Designing a nanobody against TerB, one change at a time

The target is the tellurite resistance protein TerB from Flavobacterium.

Target sequence: MNTYEEKLSLLTEMIAFAKIDGQIHDREFRFLAVVAQQLKVEPEIFESLFNQPAEKVVMKSEHQRILQFYRLALLMQADGVLHDNEQVAIREMGINMGLSPFAMKSVLVEMQRSPTGMIDPDMLLALFRAQQN

Starting nanobody sequence: QLQLVESGGGLVQAGGSLRLSCTASGSTYDAGWFRQGPGKEREFVAYIDADLGRTYYADSVKGRFTISRDNAKNTLYLQMNSLKSEDTAVYYCAALSVEYPEIPVWGKGTRVTVSS

Predicted complex (target, then binder):
Amino acid sequence: MNTYEEKLSLLTEMIAFAKIDGQIHDREFRFLAVVAQQLKVEPEIFESLFNQPAEKVVMKSEHQRILQFYRLALLMQADGVLHDNEQVAIREMGINMGLSPFAMKSVLVEMQRSPTGMIDPDMLLALFRAQQN
Amino acid sequence: QLQLVESGGGLVQAGGSLRLSCTASGSTYDAGWFRQGPGKEREFVAYIDADLGRTYYADSVKGRFTISRDNAKNTLYLQMNSLKSEDTAVYYCAALSVEYPEIPVWGKGTRVTVSS
């Protein structure tokens, strides 16, 4: 479970990631809003993060860091175009969270093979457990 | 099946340099170096993403370590400069084979000891 501070931090990180190539596209904004709602972050607080970023907080749970990687990967796919800057950044962000580059590669490959761009949460975790150093 | 053999480990003084090699029995795709220090979990050091043509480094080694490879020799390198006692570890190479890129293959490791 994420603390409230962790929830604001991860949303701030996602907003910054979505802005990496310029303005946030409508599909990306809608995805961010869905994530904020699922995390039970108030709409006014969520919207304020666009101008008042929350302080960065490192999630202690590996499970939560894997979920954050997956959220970033879904966000990257939201507009249907894979931008080089986002592909480079997501790997750097995952490495900074202590995630295996090989496991991240496997997840991204499986997501691209998926007709919806999504994979089963159990498969997500299994790919990290099988390839974690 | 792909096999990886590390070499170049040893004892080195702090501030010194060392180059590790990892020879593969066949062509590799993504490749990287990991290390495990005494009493610690294995950690990421450096990585090459073949699709992006980019290298990635752990913050603790940025600016001091350089990953590279020679595809003609099927050999991955880690140049380690400005070594610190904290760099003492068993260093492992890992790579994806071109034929079976789903699961990385690991070497058995080479020990690096950095003395004060």
């Amino acid at each position: 479970m994420n603390t409230y501070e962790e929830k604001l931090s991860l949303l701030t990180e996602m907003i910054a990631f979505a802005k990496i190539d310029g303005q946030i596209h409508d599909r990306e904004f809608r995805f961010l809003a869905v994530v904020a709602q699922q995390l039970k972050v108030e709409p006014e607080i969520f919207e304020s993060l666009f101008n008042q970023p929350a302080e960065k907080v490192v999630m202690k749970s590996e499970h939560q860091r894997i979920l954050q990687f997956y959220r970033l990967a879904l966000l990257m796919q939201a507009d249907g175009v894979l931008h080089d800057n986002e592909q480079v950044a997501i790997r750097e962000m995952g490495i900074n969270m202590g995630l295996s580059p090989f496991a991240m590669k496997s997840v991204l490959v499986e997501m691209q093979r998926s007709p919806t761009g999504m994979i089963d949460p159990d498969m997500l975790l299994a790919l990290f457990r099988a390839q974690q150093n | 099946q792909l096999q990886l053999v590390e070499s170049g480990g040893g004892l080195v003084q702090a501030g010194g340099s060392l180059r590790l090699s990892c020879t593969a029995s066949g062509s590799t795709y993504d490749a990287g170096w990991f290390r495990q220090g005494p009493g610690k979990e294995r950690e990421f050091v450096a990585y090459i993403d073949a699709d992006l043509g980019r290298t990635y480094y752990a913050d603790s080694v940025k600016g001091r370590f350089t990953i590279s490879r020679d595809n003609a020799k099927n050999t991955l390198y880690l140049q380690m400069n400005s070594l610190k006692s904290e760099d003492t570890a068993v260093y492992y190479c890992a790579a994806l084979s071109v034929e079976y890129p789903e699961i990385p293959v690991w070497g058995k490791g080479t020990r690096v000891t950095v003395s004060s």

All the structures and binding outcomes here are computed predictions, and none has been measured.

Is there any binding benefit from Pro104Leu? Yes, a predicted one, and this design becomes the current lead. The nanobody's Pro104 rests against TerB's Phe102 and Gln131, and leucine keeps the same partners. Elsewhere, the nanobody's Asp30 gains a contact with Phe102. Proline's ring restricts the backbone, so removing it may let this stretch settle more comfortably while still offering a nonpolar surface to the target's aromatic ring.

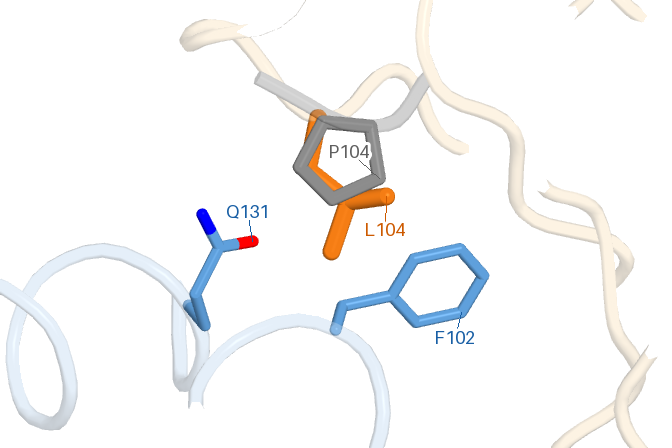
Pro104Leu beside TerB's Phe102 and Gln131, with the old side chain in gray, the new one in orange and the target's residues in blue. Only one of the repeated predictions is pictured each time, with dashes for its possible hydrogen bonds; the text follows the consensus of the predictions, so the two can differ.

Does the Tyr47Arg design retain, exceed or fall short of the current lead's binding? It is predicted to fall far short. The nanobody's Tyr47 lies against TerB's Pro101 and Phe102, and with arginine there the complex has no reliable modelled arrangement. A likely reason is that a flat ring suits this nonpolar patch, whereas a flexible, charged side chain is costly to pull out of water.

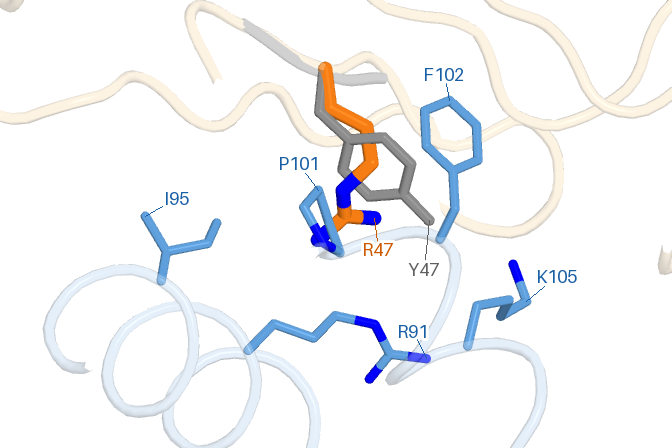
Tyr47Arg, with the variant overlaid on the earlier design's pose, near TerB's Arg91, Ile95, Pro101, Phe102 and Lys105.

Is Tyr56Leu bad news for binding? Yes, predicted binding suffers, so tyrosine stays. The nanobody's Tyr56 sits on Arg91, Glu92 and Ile95 in a TerB helix, and leucine reaches the same residues. The contacts alone don't explain the loss, though a broad ring with a polar tip may cover this partly charged, partly greasy surface better than leucine can.

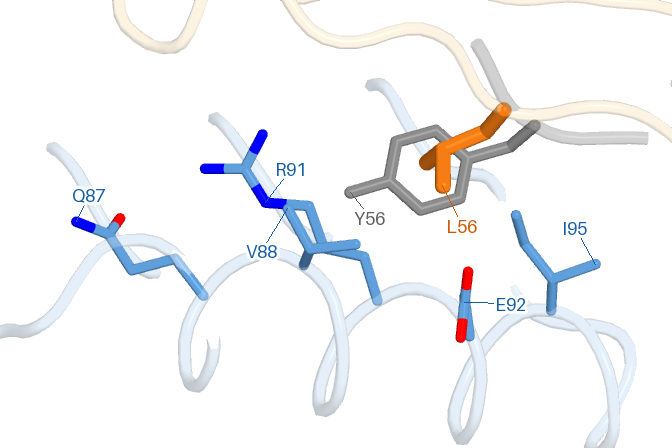
Tyr56Leu with TerB's Gln87, Val88, Arg91, Glu92 and Ile95.

Is it true that Tyr56Thr would leave binding unaffected? No, computed binding drops sharply. Where the nanobody's tyrosine spans TerB's Arg91, Glu92 and Ile95, the threonine design cannot be placed on the target with confidence. Threonine is short and branches close to the backbone, so it probably lacks the reach that lets leucine preserve those contacts.

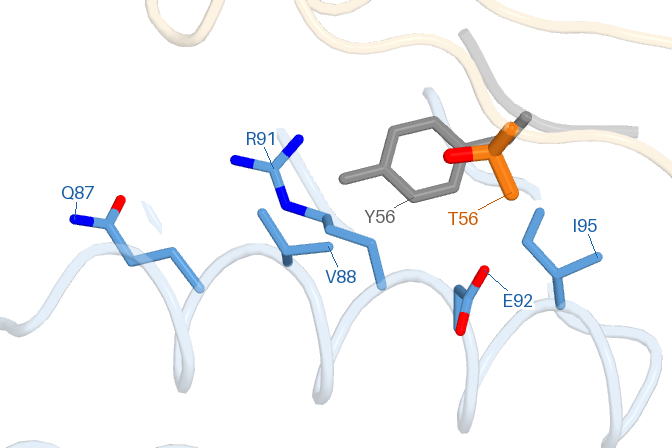
Tyr56Thr alongside target residues Gln87, Val88, Arg91, Glu92 and Ile95.

What is the binding outcome of Gly32Asp? Binding is predicted to be badly impaired. The nanobody's Gly32 only grazes TerB's Phe102, yet aspartate leaves no trustworthy bound structure. Glycine may be valuable for the room it leaves, since aspartate would add both bulk and charge beside a hydrophobic ring. The lead keeps its glycine.

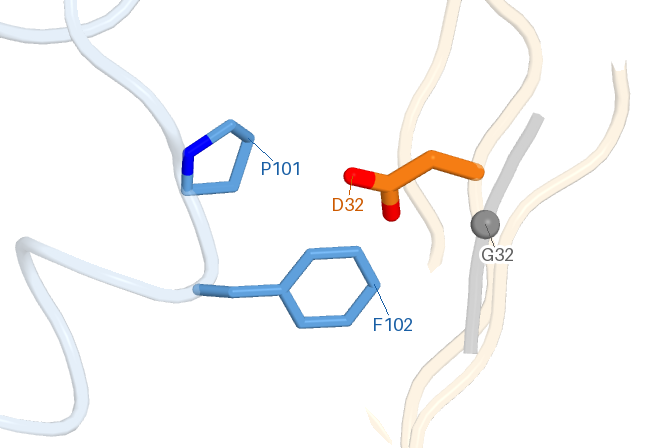
Gly32Asp next to TerB's Pro101 and Phe102.

Does Leu104Ile bring any binding benefit? None, and it is a large predicted liability. Isoleucine touches TerB's Phe102 and Gln131 just as leucine does, so the contacts offer no explanation. The side chains are isomers, but isoleucine branches nearer the backbone and may, like the original proline, limit the shapes this part of the nanobody can adopt.

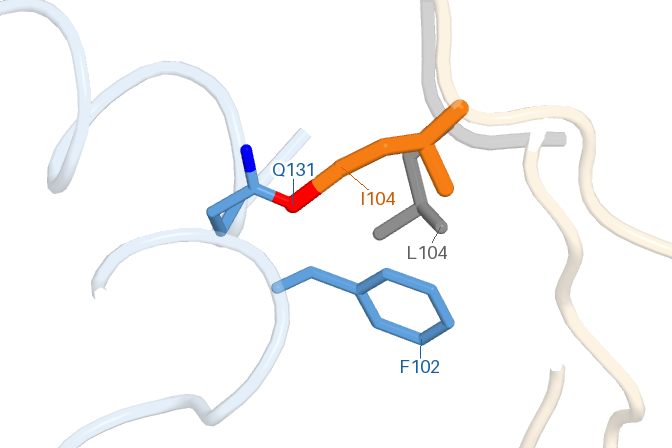
Leu104Ile with the target's Phe102 and Gln131.

Does Tyr47Phe match, beat or fall short of the current lead? Its modelled binding falls short. Phenylalanine still lies against TerB's Pro101 and Phe102, and the nanobody's Asp51 even adds a packing contact with the target's Lys105. The only chemical difference is tyrosine's hydroxyl, which seems to contribute something the contacts don't reveal.

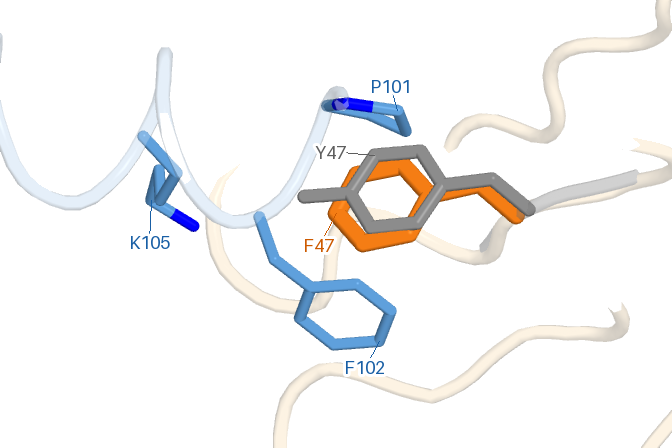
Tyr47Phe near TerB's Pro101, Phe102 and Lys105.

Does Asp30Leu spell trouble for binding? Yes, predicted binding suffers severely. In the current lead, the nanobody's Asp30 touches TerB's Phe102 and forms a salt bridge, a pairing of opposite charges, with its Lys105. With leucine, no convincing complex emerges. Leucine could in principle sit against the ring, but it has nothing to offer the lysine's charge, which suggests that the salt bridge is the important part.

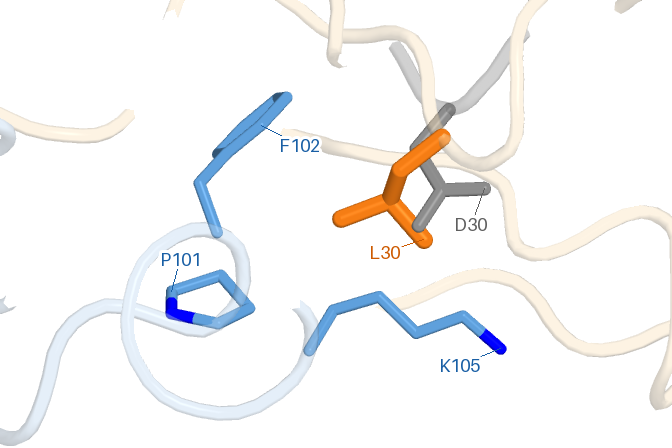
Asp30Leu beside target residues Pro101, Phe102 and Lys105.

Would Tyr56Arg leave binding as it is? No, binding is expected to drop steeply. The nanobody gives up the ring that covers TerB's Arg91, Glu92 and Ile95, and its position on the target becomes uncertain. Arginine might look like a partner for Glu92, but it would also face the like charge of Arg91. Together with leucine and threonine, it points to a preference for tyrosine's broad, uncharged face.

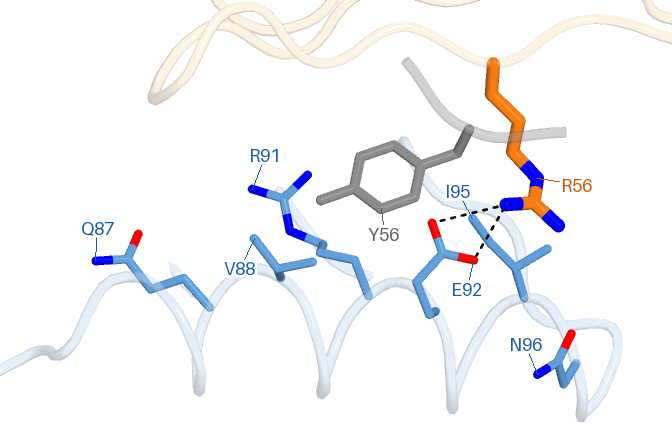
Tyr56Arg with TerB's Gln87, Val88, Arg91, Glu92, Ile95 and Asn96.

How does binding fare with Leu104Ala? It improves in the prediction, and the alanine design takes over as the current lead. Alanine still touches TerB's Phe102, but leucine's packing against the target's Gln131 gives way to a backbone hydrogen bond with that residue. The nanobody's Glu102 also gains a backbone hydrogen bond to Gln131, its Arg42 bonds to the backbone of TerB's Asn133, and its Phe34 meets TerB's Pro101. The smaller side chain plausibly lets the chains draw close enough for these bonds to form.

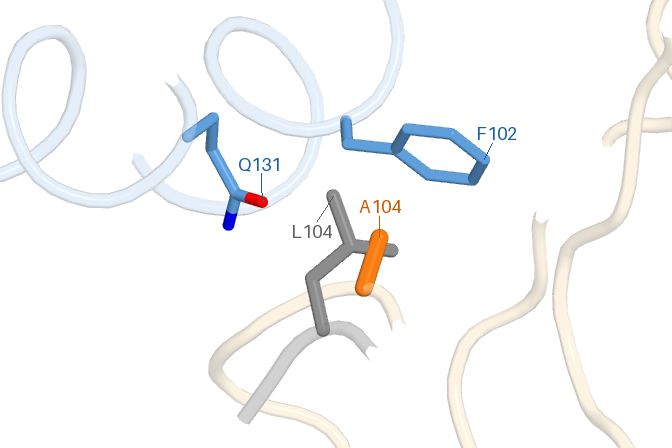
Leu104Ala next to TerB's Phe102 and Gln131.

Is anything gained from Tyr100Pro? Yes, there is a predicted binding benefit, and Pro100 joins Ala104 in the current lead. The nanobody's Tyr100 has no consistent contact with the target, whereas proline nestles against Lys105, Ser106 and Val109 on a TerB helix. The nanobody's Asp51 also gains packing with Lys105, while its Asp49 loses packing with TerB's Arg91. Proline's stiffness, apparently unhelpful at position 104, may here hold the loop in a shape that presents its compact ring to the helix.

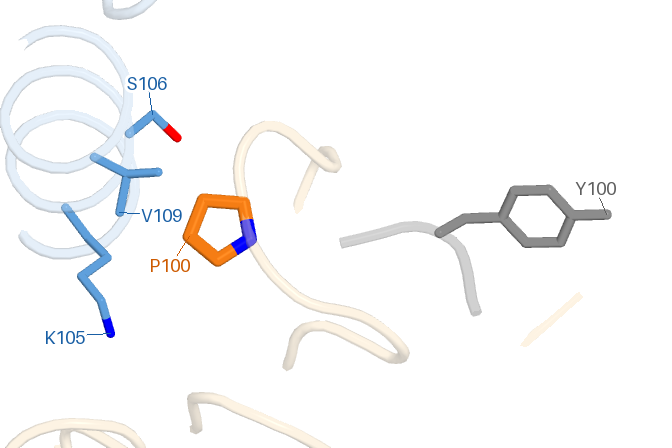
Tyr100Pro, with the old binder overlaid on the new pose, beside TerB's Lys105, Ser106 and Val109.

With Pro100 and Ala104 in place, does Tyr47Phe retain, exceed or fall short of the lead's binding? It again falls short in the prediction. The ring keeps its hold on TerB's Pro101 and Phe102, and the nanobody's Asp49 regains packing with the target's Arg91. However, the nanobody's Asp51 stops packing against TerB's Lys105, and its Pro100 slips off Lys105 and Ser106. A loss in both backgrounds strengthens the case for keeping the hydroxyl.

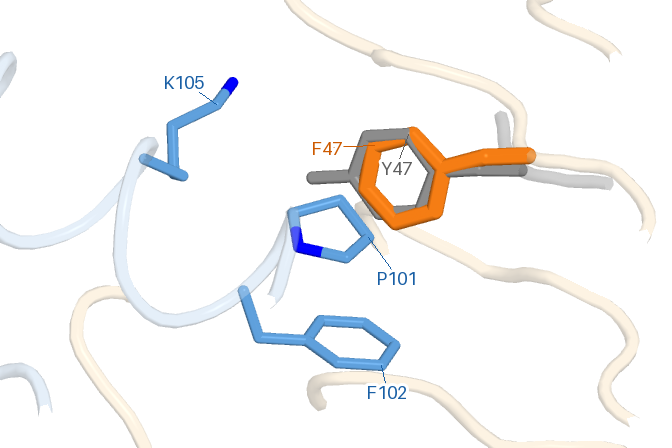
Tyr47Phe with target residues Pro101, Phe102 and Lys105.

Is Asp30Tyr bad news for binding? Yes, computed binding is far weaker. The nanobody loses the aspartate that touches TerB's Phe102 and pairs with its Lys105, and no dependable binding arrangement remains. An aromatic replacement thus fails as the aliphatic one does. Both are larger and uncharged, so the missing charge is a likely cause, although crowding could contribute.

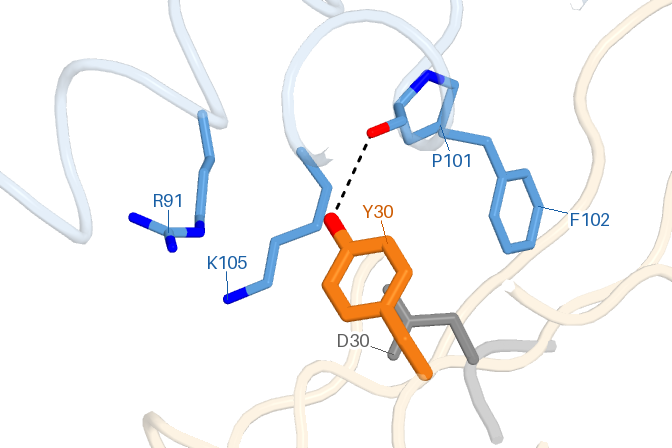
Asp30Tyr near TerB's Arg91, Pro101, Phe102 and Lys105.

Is it true that Ala104Ser would make no difference to binding? No, modelled binding drops. Serine keeps alanine's contact with TerB's Phe102 and its backbone bond to Gln131, and adds another hydrogen bond to that glutamine. Elsewhere, the nanobody's Tyr29 and Asp30 gain packing with TerB's Lys105 as its Asp51 and Pro100 lose it, and Pro100 also leaves the target's Ser106. The extra bond may not repay those shifts, or the cost of taking a hydroxyl out of water.

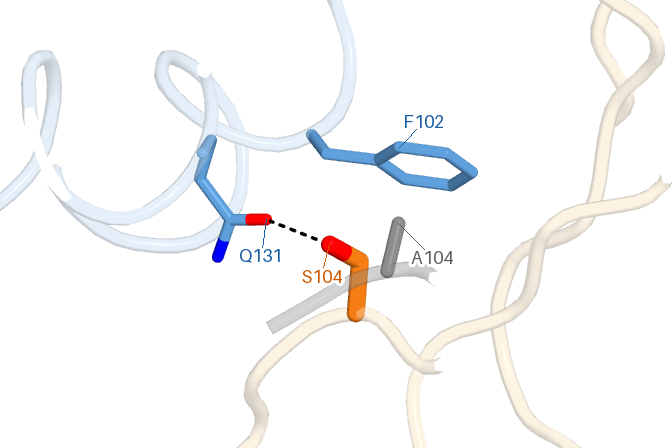
Ala104Ser beside the target's Phe102 and Gln131.

What does Pro100Asn do to binding? The prediction is impaired binding. Proline's contacts with TerB's Lys105, Ser106 and Val109 vanish, and asparagine finds no lasting partner. The nanobody's Arg42 also trades its hydrogen bond to the backbone of TerB's Asn133 for simple packing. A more flexible, polar residue probably lets the loop drift from the helix.

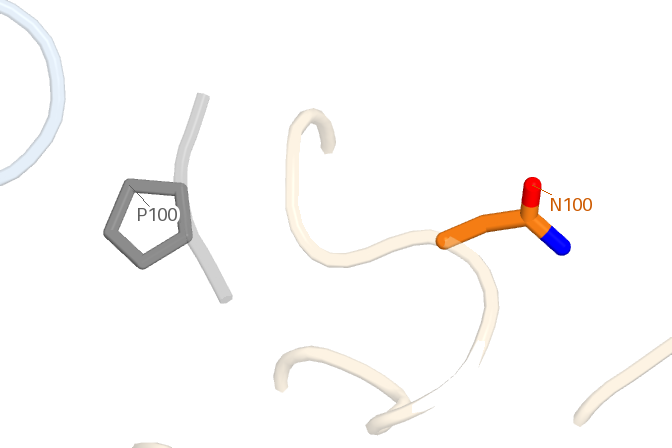
Pro100Asn, with the old binder overlaid on the new pose and no target residue near enough to draw.

Does Pro100Ala offer any binding benefit? None, it is a predicted liability, and proline stays. Alanine makes no stable contact where proline meets TerB's Lys105, Ser106 and Val109. The nanobody's Arg42 again loses its bond to the target's Asn133, although its Leu52 picks up TerB's Val88. Tyrosine, asparagine and alanine all fail to engage, which suggests that proline's ring and backbone restraint matter more than being small or nonpolar.

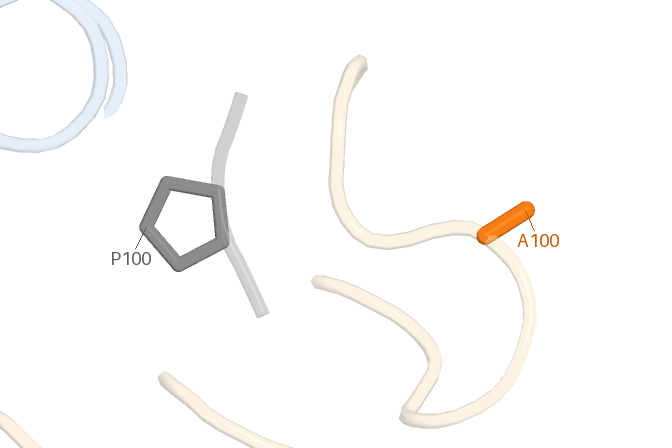
Pro100Ala, with the old binder placed on the new pose and no target residue within drawing range.

Does the Ala95Leu design equal, surpass or trail the current lead? It trails in predicted binding. Both alanine and leucine merely brush TerB's Phe102, so the added bulk buys no direct grip. The nanobody's Asp30, Leu96 and Val98 gain packing with TerB's Lys105 while its Asp51 loses it, and its Asp30 and Phe34 come away from the target's Phe102 and Pro101, respectively. The larger side chain may be nudging its neighbours out of place.

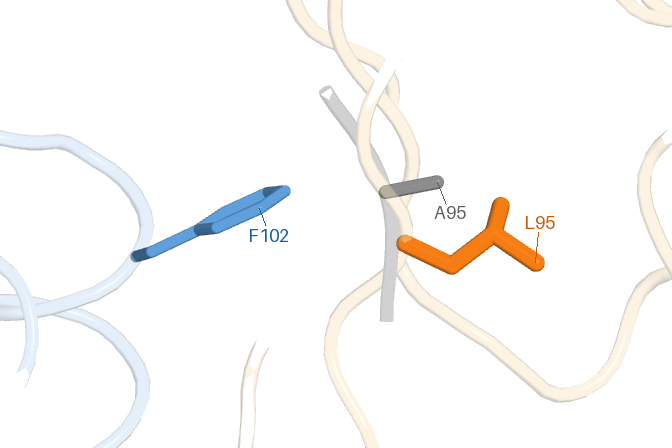
Ala95Leu with TerB's Phe102.

Does Leu52His hurt binding? Yes, binding is expected to suffer. The nanobody's Leu52 leans on TerB's Gln87 and Arg91, while histidine only skims the target's Asp84 and Gln87. The nanobody's Arg54 gains a salt bridge to Asp84, but its Pro100 loses contact with TerB's Lys105 and Ser106. Glutamine and arginine have nonpolar stems beneath their polar tips, and leucine probably fits against these better than histidine does.

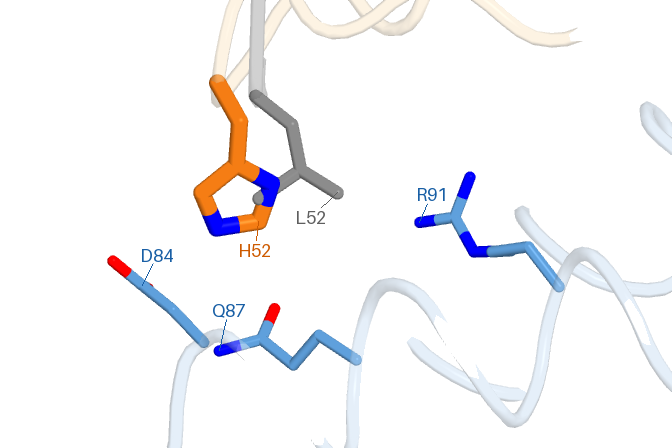
Leu52His alongside TerB's Asp84, Gln87 and Arg91.

The best design overall is Tyr100Pro + Pro104Ala. It is predicted to bind far better than the starting nanobody, and its interface is modelled with confidence.

Final nanobody sequence: QLQLVESGGGLVQAGGSLRLSCTASGSTYDAGWFRQGPGKEREFVAYIDADLGRTYYADSVKGRFTISRDNAKNTLYLQMNSLKSEDTAVYYCAALSVEPPEIAVWGKGTRVTVSS

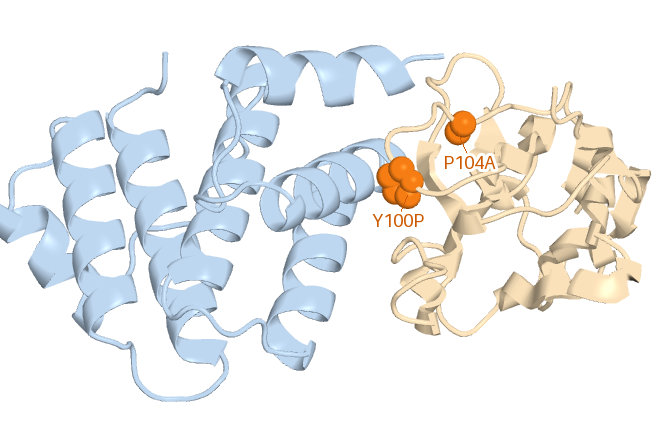
The whole final complex, with TerB in pale blue, the nanobody in pale orange and the side chains from Tyr100Pro + Pro104Ala as orange spheres.

Taken together, the predictions favor a binder that surrounds TerB's Pro101 and Phe102 with aromatic and nonpolar side chains, here the nanobody's Phe34, Phe44, Tyr47, Ala94, Leu96 and Ala104. Nanobody position 47 does best as tyrosine, hydroxyl included, and Gly32 and Ala95 are better left small. Beside that patch, the predictions favor acidic partners for the target's positive charges: the nanobody's Asp30, Asp49 and Asp51 pair with TerB's Lys105, and Asp49 also with its Arg91. Of these aspartates only Asp30 is tested, and it tolerates neither leucine nor tyrosine.

Along TerB's helix from Gln87 to Ile95, the favored nanobody residues are a nonpolar leucine at 52 and a broad tyrosine at 56. The predicted gains come from proline at 100, which meets the target's Lys105, Ser106 and Val109, and a small, nonpolar alanine at 104, which comes with backbone hydrogen bonds to its Gln131. In the final model, the nanobody's Glu99 also pairs with TerB's Arg113, and its Ile103 and Trp106 touch the target's Ala130 and Asn133, though no change tests them.

On the nanobody, the predictions argue against adding charge at 32, 47 or 56, giving up the ring at 56, and replacing Asp30 or Pro100. At 104 they disfavor isoleucine and even serine, whose extra hydrogen bond to the target still leaves it behind plain alanine.